Design review of a minibinder against Colicin-D

The target is Colicin-D: MSMDLINLARRFSNSVVSAEAFADTYIAQWSNERDTDRLKHDETNISECASSIFVLADSFNPDANRRESELDEKHLKLEVQSTLRKFNLD

The starting binder: MTEKEKIKRIFEIFKENFSKLSKDMRKVLEKMSDEEFARFYLANKELLKAKYPEIFKDEEIEKFFNQ

Co-folded model of the target and the binder:
């Protein structure tokens, strides 16, 4: 269920989990929920928010030589926080 | 051209540019139906433009983005 994904994002937003642990877990879980067709049971705003956070998590790179289109931990956290706020799920 | 047809063309452009996508993005897009991609794209078009600016510099995609 995408609410489990939203709660993971909230924990990252509150610095309860590291960016690396968050991104790896989020990507795997979102992909699995899609593969098992579980996302179709969520409300539209939850499903859309979860998809946006996937794009952000997939853009995370902890390496200092990251590409310009990639996010470090600080920027990933800011974008995740902004996305949760946009969908009123913060 | 309908909104649905425009988004289907965008999906084809992503497929033509798989080498520019992350591994996980490719895996996700390969399994999406046209309907799933439409929802994904409409929710995330600004994020996708920021993430893949080289794909979105295509003239056809830029027209859709500016609508």
């Amino acid at each position: 269920m995408s609410m489990d994904l939203i709660n993971l994002a909230r924990r990252f937003s509150n610095s309860v989990v590291s960016a690396e642990a968050f991104a790896d877990t989020y990507i795997a879980q979102w992909s699995n929920e899609r593969d098992t067709d579980r996302l179709k049971h969520d409300e539209t705003n939850i499903s859309e928010c979860a998809s946006s956070i996937f794009v952000l998590a997939d853009s995370f790179n902890p390496d200092a030589n990251r590409r310009e289109s990639e996010l470090d931990e600080k920027h990933l956290k800011l974008e995740v926080q902004s996305t949760l706020r946009k969908f009123n799920l913060d | 051209m309908t909104e649905k047809e425009k988004i289907k063309r965008i999906f084809e452009i992503f497929k033509e540019n798989f080498s520019k996508l992350s591994k996980d993005m490719r895996k996700v897009l390969e399994k999406m139906s046209d309907e799933e991609f439409a929802r994904f794209y409409l929710a995330n078009k600004e994020l996708l433009k920021a993430k893949y600016p080289e794909i979105f510099k295509d003239e056809e995609i830029e027209k859709f983005f500016n609508q």

All structures and binding effects here are computed rather than measured, and may be mistaken.

Step 1 changes the binder's M to W at position 25, V to W at 28 and A to H at 50. Binder M25 and V28 rest against target F54, V28 also meets target W30, and A50 grazes target S69. The predicted result is a large setback. No reliable complex emerges, perhaps because two bulky indoles crowd the target's aromatic patch.

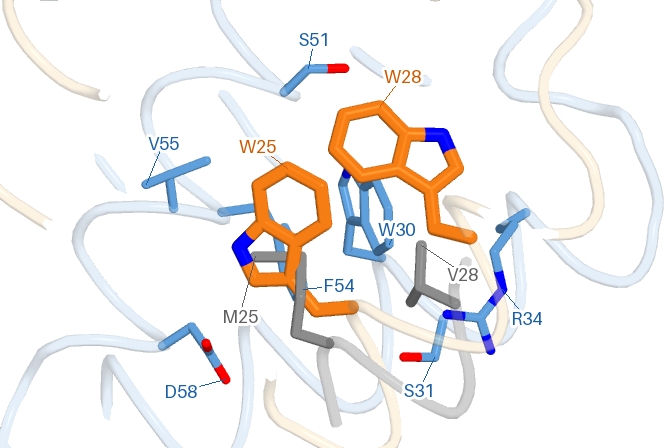
V to W at 28 and M to W at 25 near target W30 and F54, with old side chains gray, new ones orange and target residues blue. Throughout, dashed lines are the polar contacts of just the one model drawn; the description keeps to bonds found in a majority of the models.

Step 2 changes S to H at position 22, V to D at 28, N to Y at 44 and L to Y at 48. Binder S22 hydrogen-bonds to target D58, and N44 to target S51 and S52; V28 covers the aromatic patch and L48 touches target V55. So edited, the binder is expected to bind far less strongly. Its placement becomes uncertain, plausibly from burying a charge and disrupting hydrogen bonds.

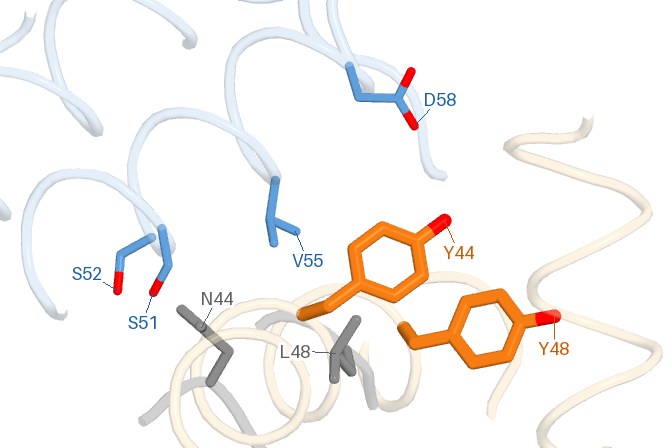
N to Y at 44 and L to Y at 48, overlaid on the earlier pose beside target S51, S52 and V55.

Step 3 changes K to E at position 31, F to Y at 40, L to F at 47 and A to I at 50. On the target, these positions respectively pair with D35, contact W30, S51 and V55, cover S52 and V55, and brush S69. Predicted affinity decreases sharply. No dependable pose remains, though repulsion from target D35 could contribute.

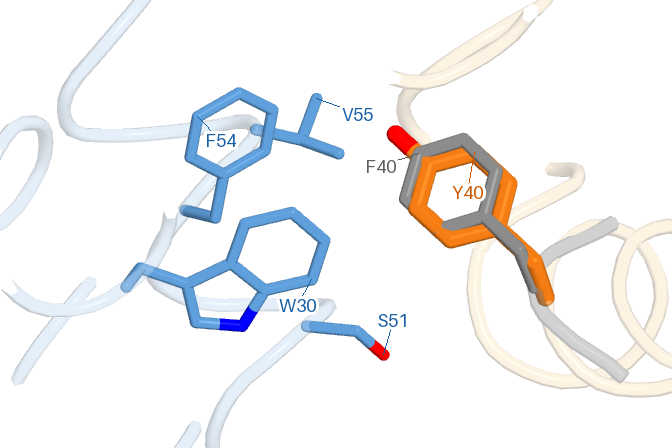
F to Y at 40 among target W30, S51, F54 and V55.

Step 4 changes M to Y at position 25, V to H at 28, M to V at 32 and F to Y at 40. Binder M32 leans on target R34, while the others line the aromatic patch. The computed outcome is a major setback. Docking is unresolved, possibly because polar groups intrude on a greasy surface.

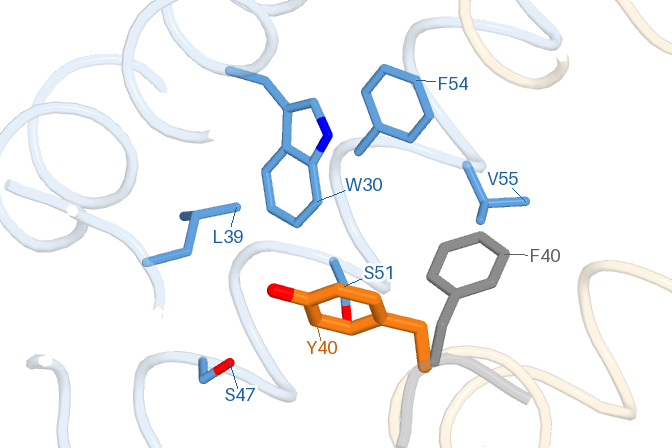
F to Y at 40 with target W30, L39, S47 and F54.

Step 5 changes V to A at position 28, A to V at 43, K to H at 51 and E to L at 62. Binder V28 touches target W30 and F54, A43 touches target E48, and K51 bonds to target D58 and S59; E62 has no lasting contact. This binder is predicted to bind more strongly, and all four replacements carry forward. Positions 28 and 43 keep their partners. Binder H51 trades the lysine's salt bridge for packing against target S59 and L71 and a hydrogen bond to the backbone of target S69. Binder M25 and Y52 now engage target D58. This rearrangement may explain the gain, but no replacement is isolated.

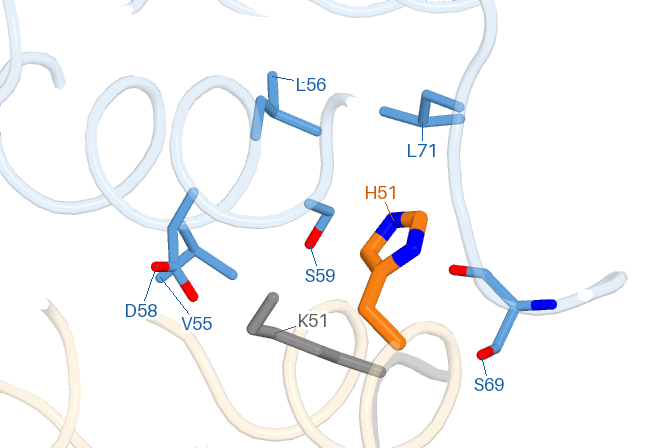
K to H at 51 beside target D58, S59, S69 and L71.

Step 6 changes K to A at position 31, F to V at 40, L to F at 47 and Y to S at 52. Binder K31 pairs with target D35, F40 and L47 share target V55, and Y52 bonds to target D58. Modelled affinity falls steeply against the best design so far. There is no convincing complex; the shortened side chains probably cannot reach their partners.

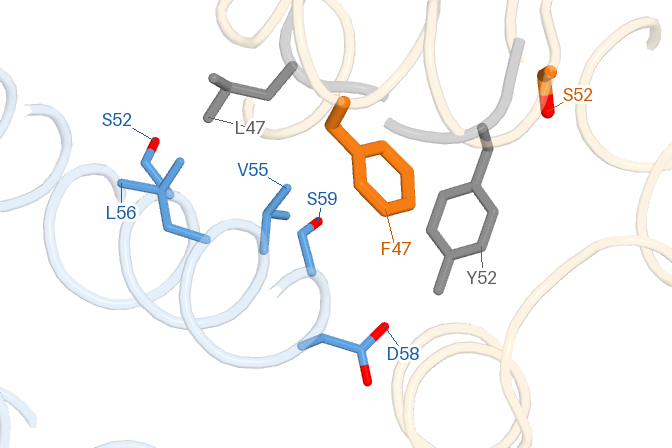
L to F at 47 and Y to S at 52 near target V55, L56 and D58.

Step 7 changes M to I at position 32, L to Y at 47, L to K at 48 and Y to R at 52. Binder M32 meets target R34, both leucines meet target V55, and Y52 bonds to target D58. The prediction is a severe setback. The pose is unsettled, perhaps because lysine suits the target's valine poorly.

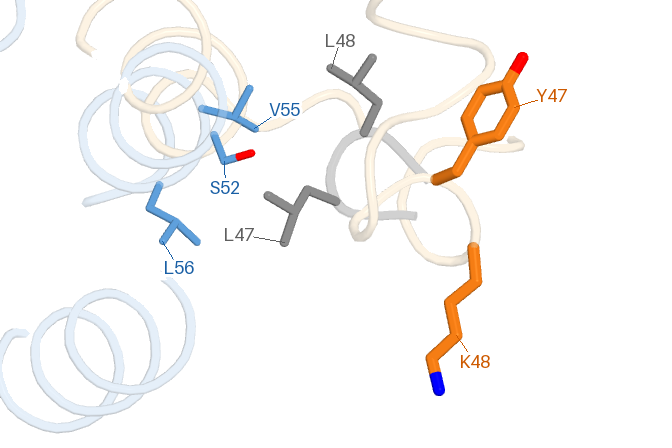
L to Y at 47 and L to K at 48, overlaid on the earlier pose near target S52, V55 and L56.

Step 8 changes E to R at position 36, V to S at 43, L to P at 48 and E to R at 54. The first three contact target R34, E48 and V55 respectively; the fourth has no stable partner. Binding is expected to be much weaker. No trustworthy arrangement appears: proline may distort the binder's third helix, and binder R36 may repel target R34.

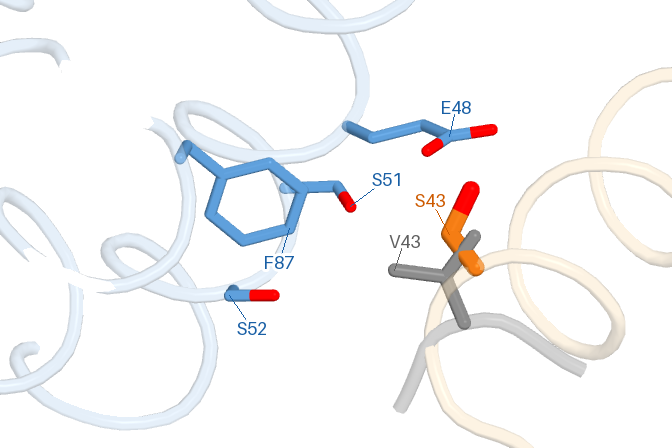
V to S at 43, overlaid on the earlier pose near target E48, S51 and S52.

Step 9 changes A to Y at position 28, R to K at 39, L to M at 48 and E to M at 54. Of these, only A28, on the aromatic patch, and L48, on target V55, make steady contact. Predicted affinity decreases. Binder Y28 additionally reaches target R34, but M48 and N44 lose target V55, and F40 loses target F54. The central packing appears to loosen.

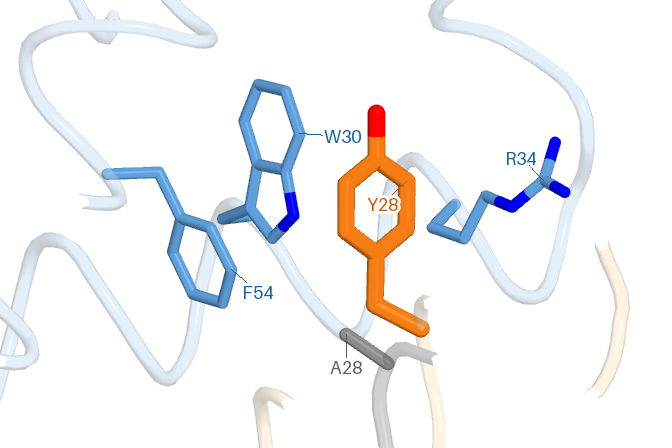
A to Y at 28 against target W30, R34 and F54.

Step 10 changes R to L at position 26, A to K at 38, A to E at 50 and E to K at 59. Binder A50 skims target S69, and the rest lack steady contacts. The computed result is an improvement, and all four are kept. Binder H51 and Y52 add backbone hydrogen bonds, yet E50 sits near the like-charged target E79. The replacements' own contacts do not explain the gain.

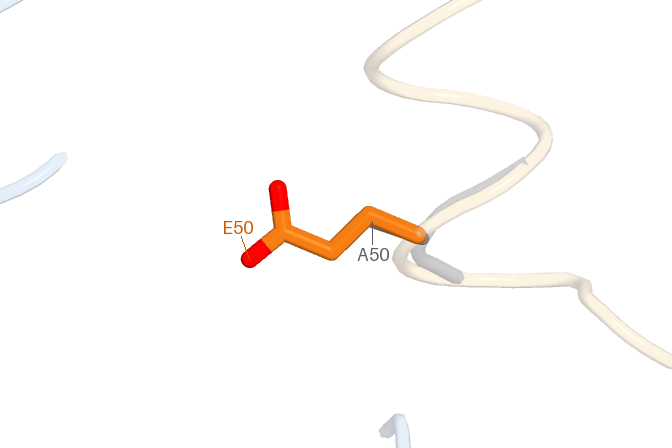
A to E at 50, with no target residue near enough to draw.

Step 11 changes M to K at position 25, N to S at 44 and E to H at 50. Binder M25 lies against target F54 and D58, N44 bonds to target S51 and S52, and E50 neighbours target E79. This version is predicted to bind far less strongly. It finds no clear pose, suggesting that methionine's nonpolar surface or asparagine's reach matters.

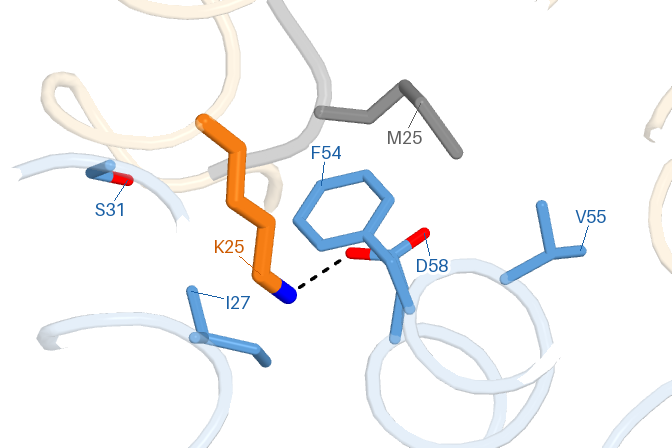
M to K at 25 near target I27, F54 and D58.

Step 12 changes A to E at position 28, K to D at 31, E to Y at 50 and Y to L at 52. These respectively cover the aromatic patch, graze target S31, neighbour target E79, and bond to target D58 and S59. Computed affinity drops greatly. Binder E28 gains hydrogen bonds and a salt bridge to target R34, but D31 approaches target D35 and L52 loses contact. Repulsion, lost bonds and the cost of stripping water from glutamate probably outweigh the gains.

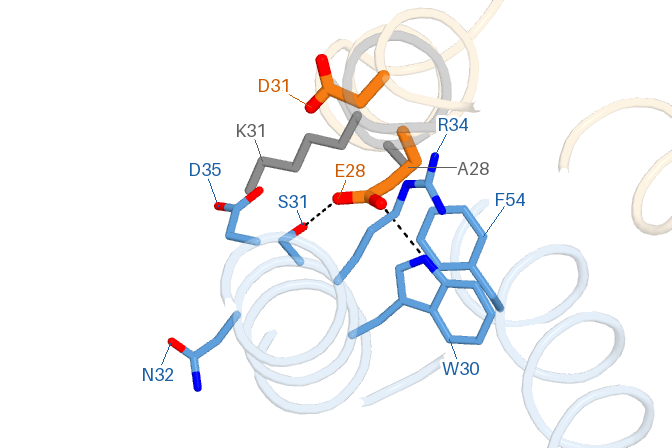
A to E at 28 and K to D at 31 near target W30, R34 and D35.

Step 13 changes D to H at position 24, M to R at 25, L to Y at 47 and H to T at 51. Their target partners include I27, F54, S52 and L71, respectively. The modelled outcome is a large setback. The binding mode is unclear, although charge beside target F54 and loss of the histidine ring are plausible causes.

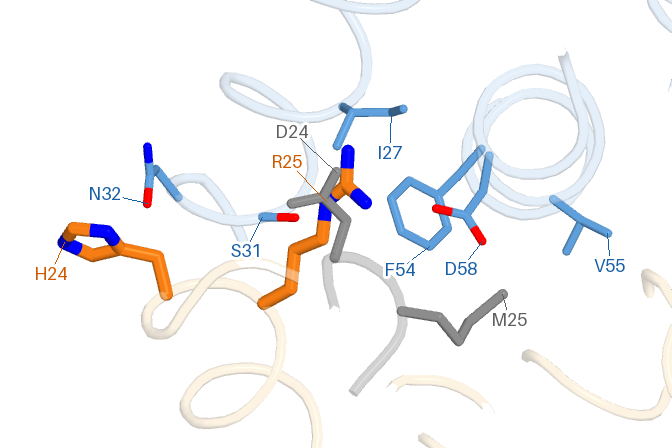
M to R at 25 and D to H at 24, overlaid on the earlier pose near target I27, F54 and D58.

Step 14 changes A to Y at position 28, K to W at 31, R to F at 39 and E to Q at 54. Binder A28 sits on the aromatic patch, K31 brushes target S31, and R39 and E54 currently pair with target E48 and R67. The edited binder is expected to bind less strongly. Binder Y28 and W31 both press on target W30, but apparently cannot offset the lost salt bridges or the bulk at 28.

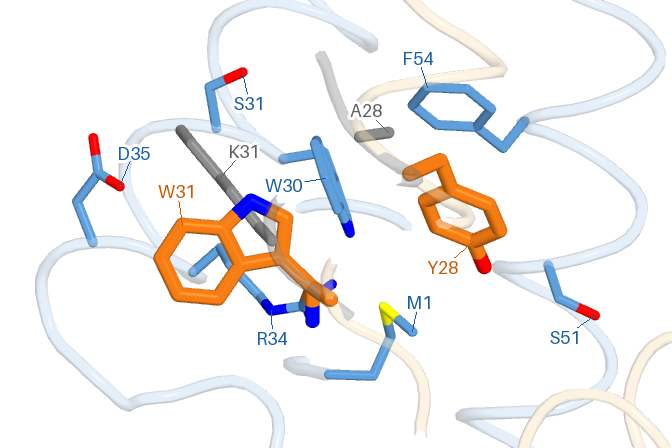
A to Y at 28 and K to W at 31 near target W30, R34 and F54.

Step 15 changes K to L at position 15, I to L at 61 and K to R at 63, none in steady contact with the target. Predicted affinity increases, and all three carry forward. The new residues also lack target partners. Binder L47 regains target V55, while the backbone bonds added in step 10 disappear. The contacts leave the gain unexplained.

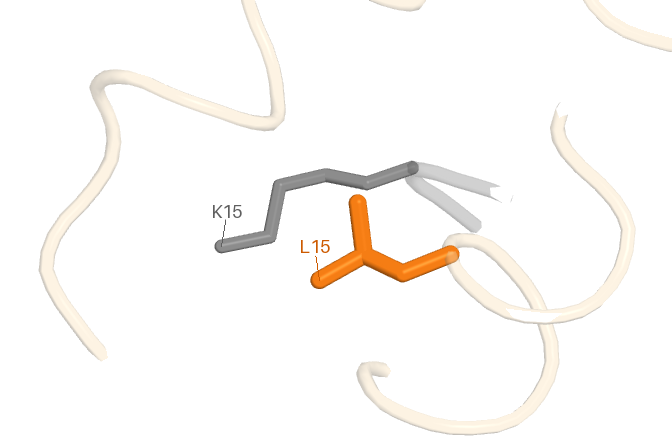
K to L at 15, with no target residue within drawing range.

Step 16 changes K to F at position 31, E to Y at 36, F to V at 40 and N to H at 44. The first two form salt bridges with target D35 and R34, and the others share target S51 and V55. The predicted result is a major setback. No reliable docking survives, probably because charge pairing and central packing suffer together.

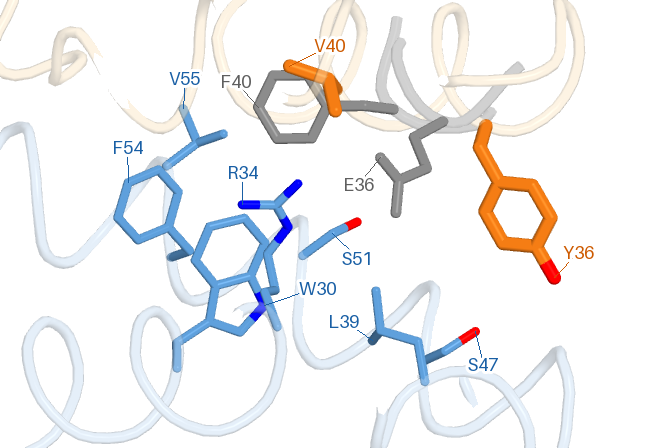
E to Y at 36 and F to V at 40, overlaid on the earlier pose near target R34, F54 and V55.

Step 17 changes K to R at position 6, N to L at 17, L to I at 29 and E to K at 50. Binder E50 lies near target E79; the others have no persistent partner. This binder is predicted to bind less strongly. Binder K50 forms a salt bridge with target E79, while L47 loses target V55. That loss, or changes within the binder's fold, may outweigh the new pair.

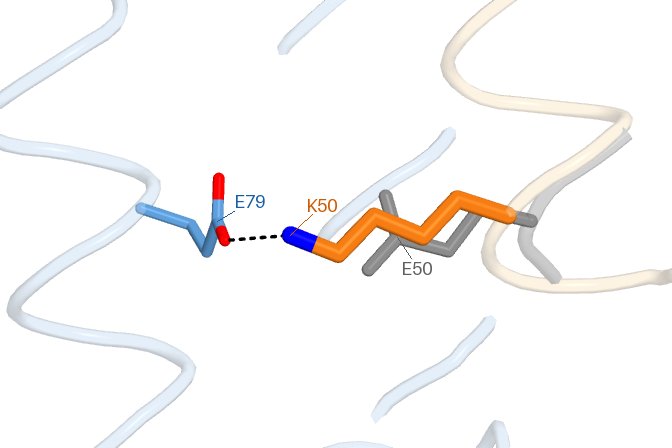
E to K at 50 beside target E79.

The best design overall combines steps 5, 10 and 15 and is predicted to bind far better than the start: MTEKEKIKRIFEIFLENFSKLSKDMLKALEKMSDEEFKRFYLVNKELLKEHYPEIFKDKELLRFFNQ

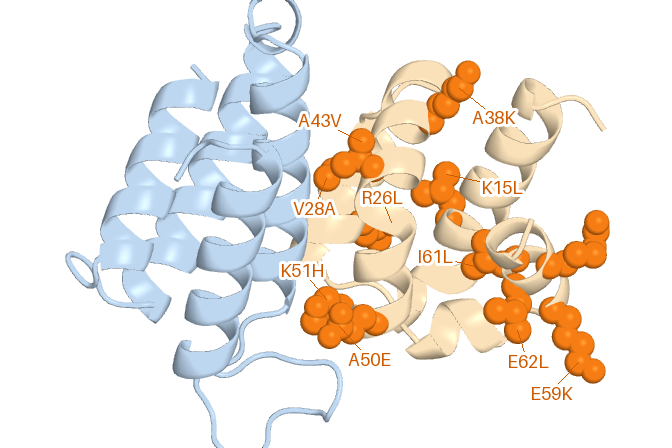
The final complex, with the target pale blue, the binder pale orange and side chains that differ from the start as orange spheres.

The predictions favor nonpolar cover for target W30, F54 and V55, supplied by binder M25, a small residue at 28, F40, L47 and L48. Around that core they favor hydrogen bonds from binder N44 to target S51 and S52, from binder S22 and Y52 to target D58, and from binder H51 to the backbone of target S69. Binder K31 and E36 supply opposite charges for target D35 and R34. Designs fare worse with bulky rings or charges at 25 and 28, aromatics at 47, or replacements at 40, 44 and 48, although these always come with other changes. An added salt bridge does not guarantee a predicted gain, and positions outside the interface are worth exploring.